# Editing a minibinder against a Nocardia ester cyclase

The most distinctive residue at this site on a Nocardia ester cyclase is a helical aspartate, with a lysine one turn away and hydrophobic side chains beside it. An 84-residue minibinder covers this mixed surface, mostly with strands and loops. All structures and binding changes here are computed predictions, with nothing measured at the bench.

Target sequence: MQQEQNKATFKLLHDVVGTGDTELISKTIHEITQPDAILNVPFPVDHPGAAGLEQIMRAFVTGYPDIKLDVVDMIAEGDKVVGRTVVTGTNDGAFLGRPATGKAVRYNEIFIMRFTDGRIAEVWGVADTLTQLIQLGVVTL

Starting binder: SLEDILKSGFFIIQGYDEDGNEVTIRPRKPSKEDKKKLFELKEKYKEDGQVKITPENLEEMKKYAKDSILLVRKDGKTKAYELN

Modelled complex:
Amino acid sequence: MQQEQNKATFKLLHDVVGTGDTELISKTIHEITQPDAILNVPFPVDHPGAAGLEQIMRAFVTGYPDIKLDVVDMIAEGDKVVGRTVVTGTNDGAFLGRPATGKAVRYNEIFIMRFTDGRIAEVWGVADTLTQLIQLGVVTL
Amino acid sequence: SLEDILKSGFFIIQGYDEDGNEVTIRPRKPSKEDKKKLFELKEKYKEDGQVKITPENLEEMKKYAKDSILLVRKDGKTKAYELN
């Protein structure tokens, strides 16, 4: 029951980002994320907690205004949810200090979220950044 | 369990509409009584492990889900609605 709700919250976060509505994204993130949540993530953040998660999601919406986050697999055990997400979008905005490329991306992410009282308490994860950067033409192997 | 849901700060209903689109309902500050009613409605309309959302049962759920966000996801795109 709580595991089902934790999976639902994991999916809600990703679905709300897909609206592109930054006010709704911000409000939702602050409602579902502990203010002191620990972010062990592969993105630069200036804050812990909901503020840090909001910073990350705003960066993605800015860089990819048409972003879609497809949660394609979720496994829950205890107070943790592991999800695999397929990220798609067009790099039509600046992203993490780099100018827009106009190129499309499609890559996988895997994130683990620990929940307390139905809110995100800790995040770990990886993104297939090599694939993303190759698709953007930033990296050539 | 219902007791676990009543202790949590949230209650989320996830299901599918008649066209197969994914639907999420999240009351922002549900009372314990609202969560209990919404849990009962979720179980009532669950078929084969999936909650079916129809215009009729959405109206029934809205009685206990005031001030909710409704998300409908179709073809990877998400649209948000406010339930009042």

Each round edits the template, meaning the best binder so far.

## Round 1: R to K at position 73

With this edit, binding would probably be about the same. On the binder's third strand, R73 forms salt bridges with target D15 and D70 and hydrogen bonds to the backbone of target L69, close to the like charge of target K11. Lysine reproduces those interactions, suggesting that either long, positive side chain serves. The template keeps arginine.

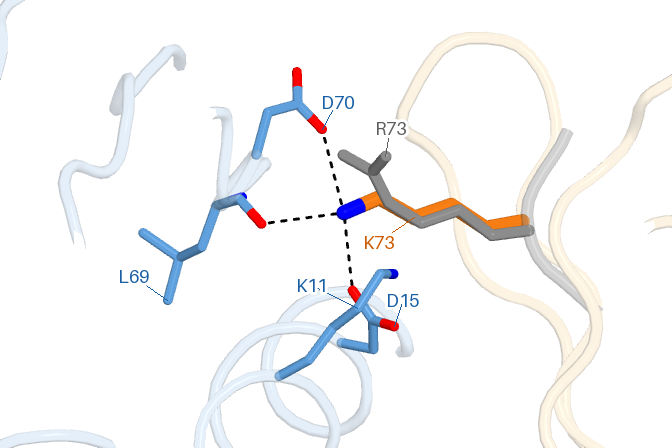
R to K at position 73, with the old side chain gray, the new one orange, and target K11, D15, L69 and D70 blue. In every panel, a dashed line is a polar contact in that particular model; a bond that most other predictions lack is treated as absent in the text.

## Round 2: E to M at position 22

Predicted binding drops sharply. E22, on the binder's second strand, forms a salt bridge with target K11 while lying near the negative target D15. Methionine still touches K11 but cannot pair with its charge, and binder R28 also loses its salt bridge to target E31. The attraction to K11 seems to outweigh any repulsion from D15, and E22 stays.

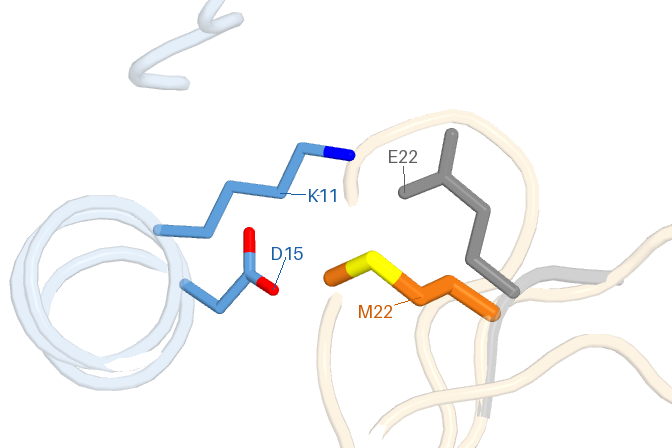
E to M at position 22, beside target K11 and D15.

## Round 3: I to F at position 5

The edit is roughly neutral for predicted affinity. I5 sits in the binder's opening loop against target M1. Phenylalanine keeps that contact and also reaches target Q5, but the extra surface brings no evident benefit, so the template is unchanged.

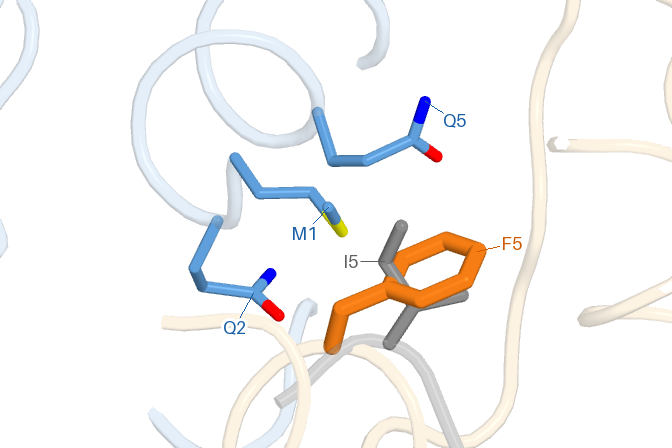
I to F at position 5, with target M1, Q2 and Q5.

## Round 4: I to L at position 5

With leucine here, binding would probably be all but untouched. Like phenylalanine, it adds target Q5 to the existing contact with M1. The position appears to tolerate hydrophobic side chains of different shapes, and I5 remains.

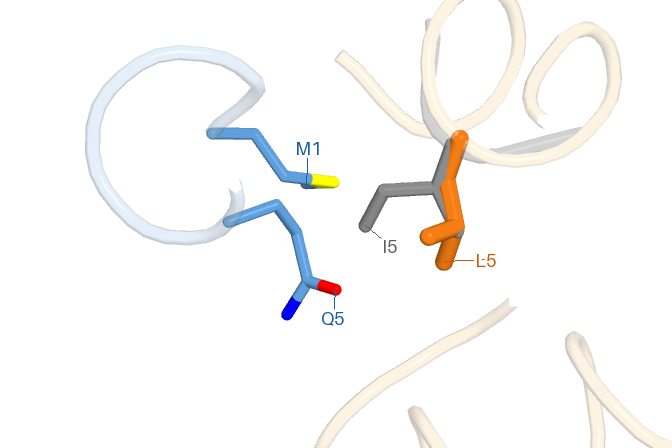
I to L at position 5, with target M1 and Q5.

## Round 5: R to W at position 28 and R to G at position 73

Given this pair, modelled binding falls steeply. In a binder loop, W28 lies against target K27 and E31 as arginine does, but loses the salt bridge to E31. G73 has no side chain to reach target D15 and D70, and binder L71 and T78 also lose interactions with D15. Lost charge pairing is a plausible cause, though neither edit can be singled out. Both are discarded.

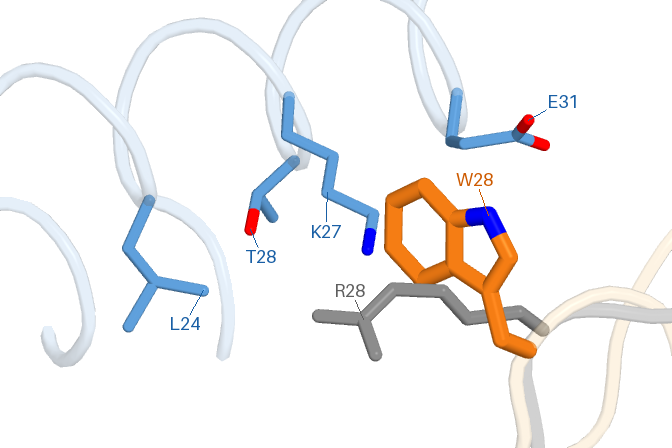
R to W at position 28, with target L24, K27, T28 and E31.

## Round 6: K to W at position 77

The edit greatly reduces predicted affinity. K77, on the binder's fourth strand, rests against target K68, and tryptophan does the same. The contacts do not explain a loss this large. The template keeps K77.

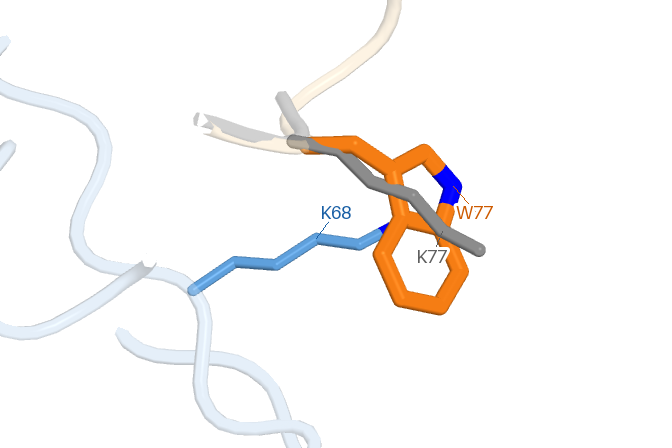
K to W at position 77, beside target K68.

## Round 7: Q to P at position 14

With proline here, binding would probably be badly compromised. Q14, on the binder's first strand, sits against target A8. Proline only grazes A8, and binder L71 loses contact with target D15. Proline also restricts the backbone and lacks an amide hydrogen, so it may distort the strand. It is not kept.

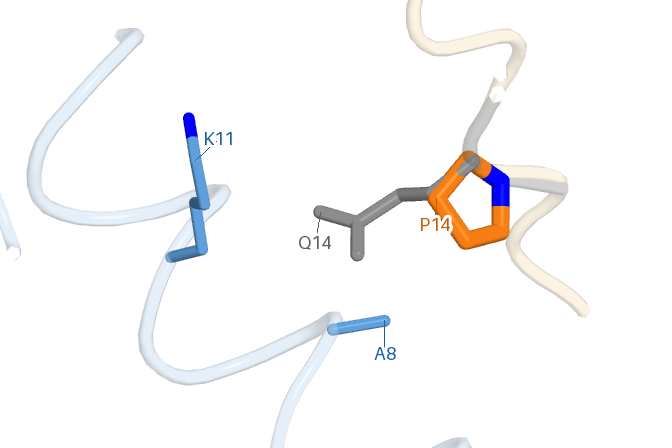
Q to P at position 14, with target A8 and K11.

## Round 8: E to I at position 22 and R to Y at position 73

Computed binding drops a long way. The edits remove the binder charges that pair with target K11, D15 and D70. The variant cannot be placed reliably on the target, so there are no new contacts to interpret, and blaming the missing salt bridges is only an inference. The template stands.

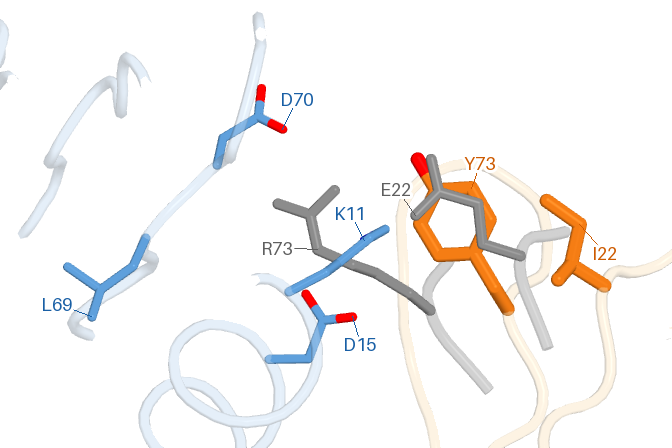
E to I at position 22 and R to Y at position 73, with target K11, D15, L69 and D70.

## Round 9: F to L at position 10

The edit is about neutral for modelled affinity. F10, in a binder loop, lies against target G118 and R119, and leucine covers the same residues. The aromatic ring looks dispensable, but without a gain the template retains it.

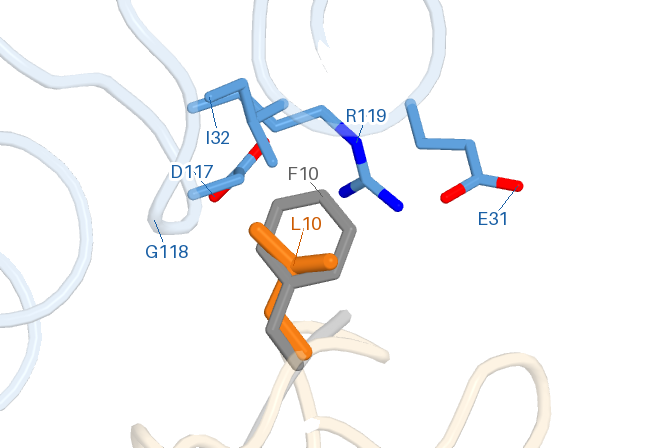
F to L at position 10, with target E31, I32, D117, G118 and R119.

## Round 10: K to R at position 77

With arginine here, binding would probably be weaker. It preserves the positive charge and the contact with target K68, while binder D4 gains a contact with target Q2. Nothing in these contacts accounts for the loss, and K77 stays.

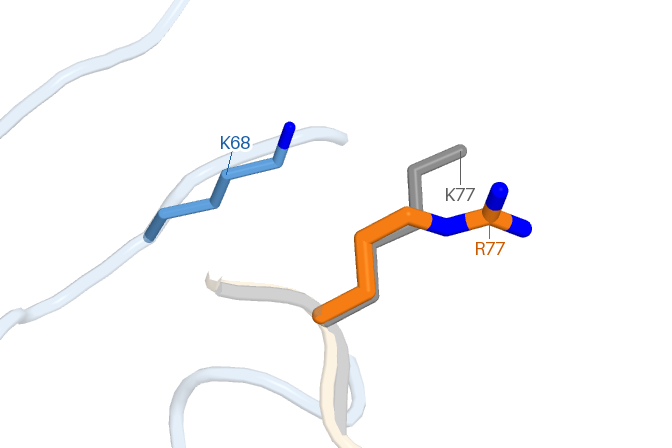
K to R at position 77, beside target K68.

## Round 11: R to N at position 73

Predicted binding drops. The shorter, neutral asparagine hydrogen bonds to target D15 but gives up the salt bridges and the bond to the target L69 backbone. Binder L71 also loses target V16, and binder T78 loses its hydrogen bond to the D15 backbone. Read alongside round 1, this suggests that position 73 needs positive charge, reach or both. The edit is dropped.

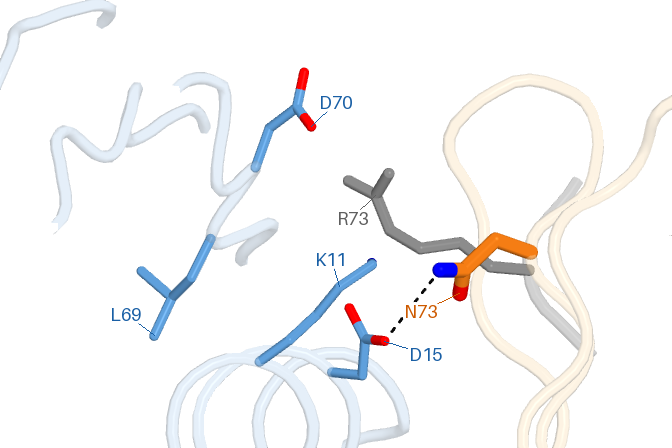
R to N at position 73, with target K11, D15, L69 and D70.

## Round 12: R to F at position 26

The edit enhances predicted affinity. R26, on the binder's second strand, touches target L12 and forms a salt bridge with target E31. Phenylalanine gives up the bridge, stays against both residues and also reaches target I32. L12 and I32 offer a hydrophobic patch, which probably suits a ring better than a charged group. F26 enters the template.

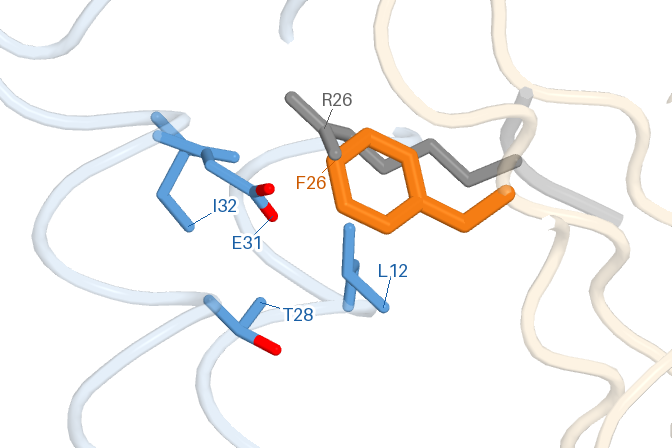
R to F at position 26, with target L12, T28, E31 and I32.

## Round 13: T to I at position 24

With this edit, binding would probably be compromised. T24, also on the binder's second strand, only brushes target L12 and D15. Isoleucine settles against target K11 and L12, but binder Q14 loses its contact with target A8, including a hydrogen bond to that backbone. The added bulk may displace a more useful interaction, and T24 stays.

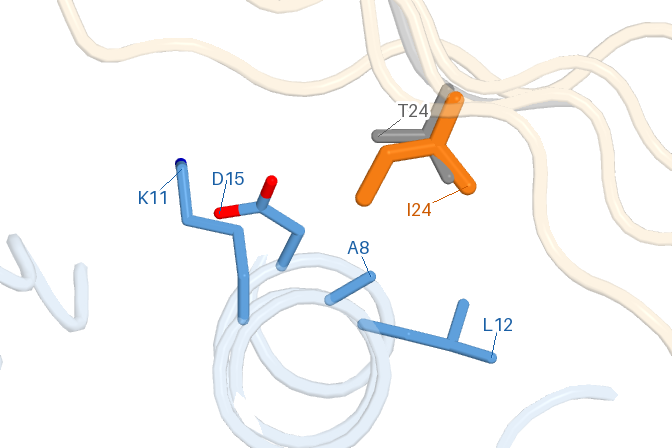
T to I at position 24, with target A8, K11, L12 and D15.

## Round 14: E to F at position 22 and R to H at position 73

Given these edits, modelled binding falls. Binder F22 leans on target K11, and binder H73 hydrogen bonds to target D15, but the salt bridges from both positions disappear. Binder T78 also loses target G18. Rings seem a poor substitute for charges here, although the separate effects are unresolved. Neither edit is kept.

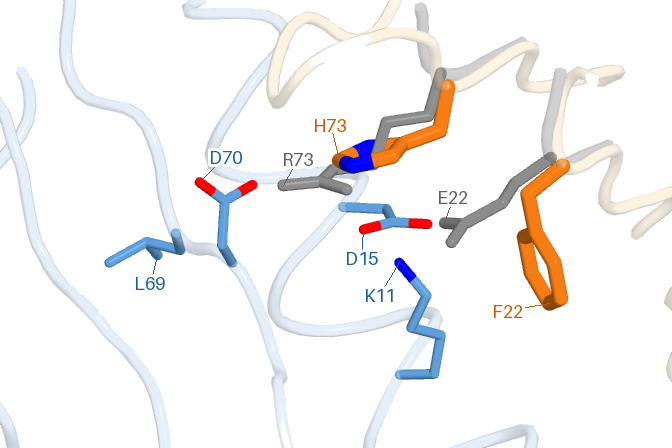
E to F at position 22 and R to H at position 73, with target K11, D15, L69 and D70.

## Round 15: S to E at position 1 and K to W at position 77

The pair reduces computed affinity. The binder's first residue hardly meets target M1 in either form, while W77 keeps target K68 and adds target D66. Round 6 makes tryptophan the likelier cause, though that result comes from an earlier template and the contacts again offer no explanation. The template is unchanged.

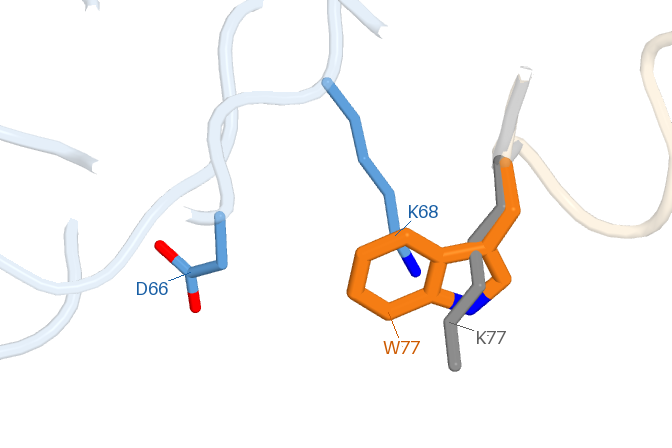
K to W at position 77, with target D66 and K68.

## Round 16: K to Q at position 42 and R to K at position 73

With both edits, binding would probably be improved. K42, on the binder's first helix, has no lasting target contact, and glutamine just grazes target Q5. K73 keeps the salt bridges to target D15 and D70 and makes a hydrogen bond to the target L69 backbone that R73 lacks in this template. Elsewhere, binder D4 gains target Q2 and binder F10 loses target G118.

Lysine alone is neutral in round 1, but on a different template, so the gain cannot be assigned to either edit. Both join F26 in the template.

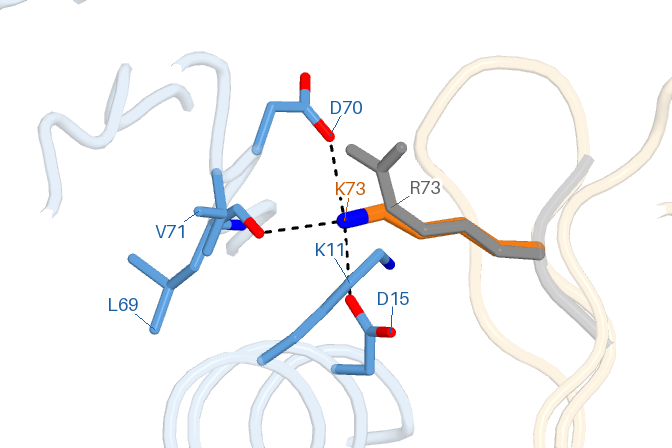
R to K at position 73, with target K11, D15, L69, D70 and V71.

## Round 17: E to Y at position 43

Predicted binding drops. Neither side chain at this position on the binder's first helix holds a contact with the target. Binder D4 loses target Q2, but that is a thin explanation and the cause remains unclear. E43 stays.

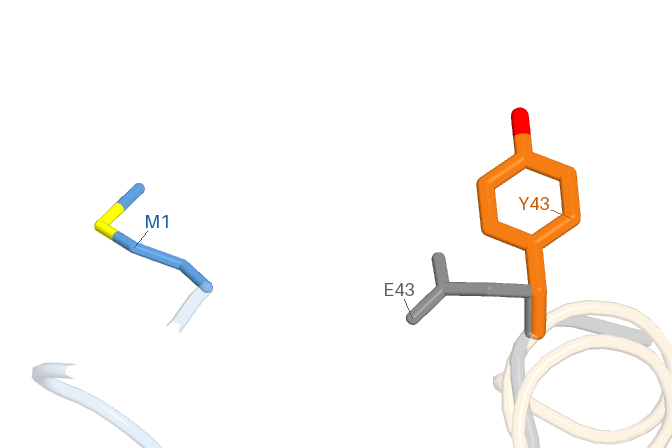
E to Y at position 43, with target M1.

## Round 18: F to N at position 10

The edit is roughly neutral for predicted affinity. Binder F10 now rests on target I32 and R119, and asparagine trades that for a hydrogen bond to the target E31 backbone. Binder S8 and K73 gain packing against target D117 and D15 respectively, while binder D4 loses target Q2. These changes may cancel, and the template keeps F10.

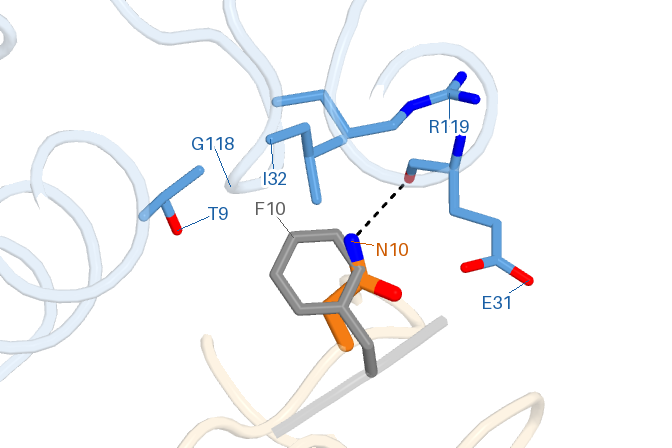
F to N at position 10, with target T9, E31, I32, G118 and R119.

## Round 19: S to Q at position 8

With glutamine here, binding would probably be improved. S8, in the binder's opening loop, only skims target D117, G118 and R119. Glutamine hydrogen bonds to target Q2 and Q5 and lies against Q5 and G118. Binder L2 and L6 gain contacts at the target's N-terminus, although binder D4 leaves Q2 and binder F26 leaves target E31. The longer amide side chain plausibly anchors the loop to partners that serine cannot reach. Q8 is carried forward.

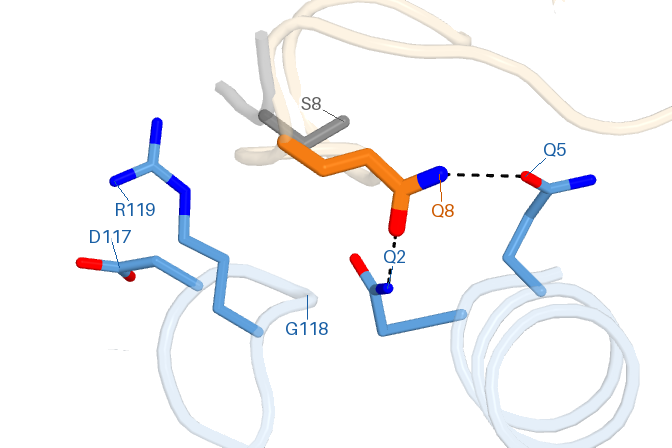
S to Q at position 8, with target Q2, Q5, D117, G118 and R119.

## The resulting design

The best design combines S to Q at position 8, R to F at position 26, K to Q at position 42 and R to K at position 73. Its predicted binding is far better than the starting binder's, and its interface is modelled with confidence.

Final binder: SLEDILKQGFFIIQGYDEDGNEVTIFPRKPSKEDKKKLFELQEKYKEDGQVKITPENLEEMKKYAKDSILLVKKDGKTKAYELN

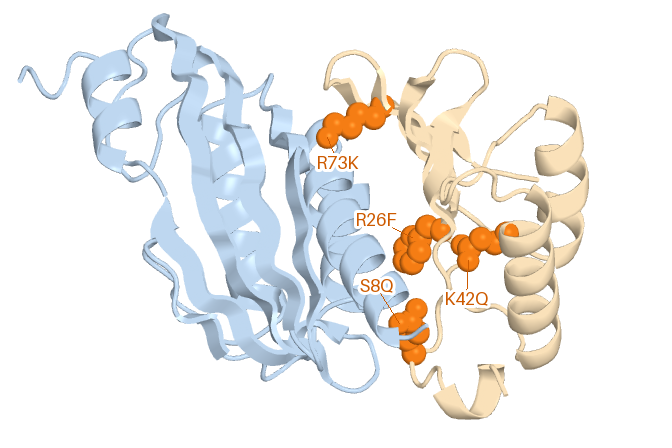
The whole final complex, with the target pale blue, the binder pale orange and the side chains that differ from the start as orange spheres.

## What this target wants from a binder

Around target D15, the predictions favor complementary charges: glutamate at binder position 22 for target K11, and lysine or arginine at position 73 for target D15 and D70. Every variant that removes either charge fares worse. Over target L12 and I32 they favor a hydrophobic ring at position 26, even at the cost of a salt bridge. Near target Q2 and Q5, they favor the reach and hydrogen bonding of glutamine at position 8.

Binder I12, I69, L71 and T78 also line the modelled interface, though no edit tests them. Position 5 accepts the hydrophobic alternatives tried, and position 10 accepts leucine or asparagine. Binder R28 and Q42 are reasonable to retain, but their individual contributions are unknown.

The predictions argue against proline at binder position 14, isoleucine at 24, tyrosine at 43, and tryptophan or arginine at 77. Overall, they favor matching each side chain to the local chemistry of the target over simply adding contact surface.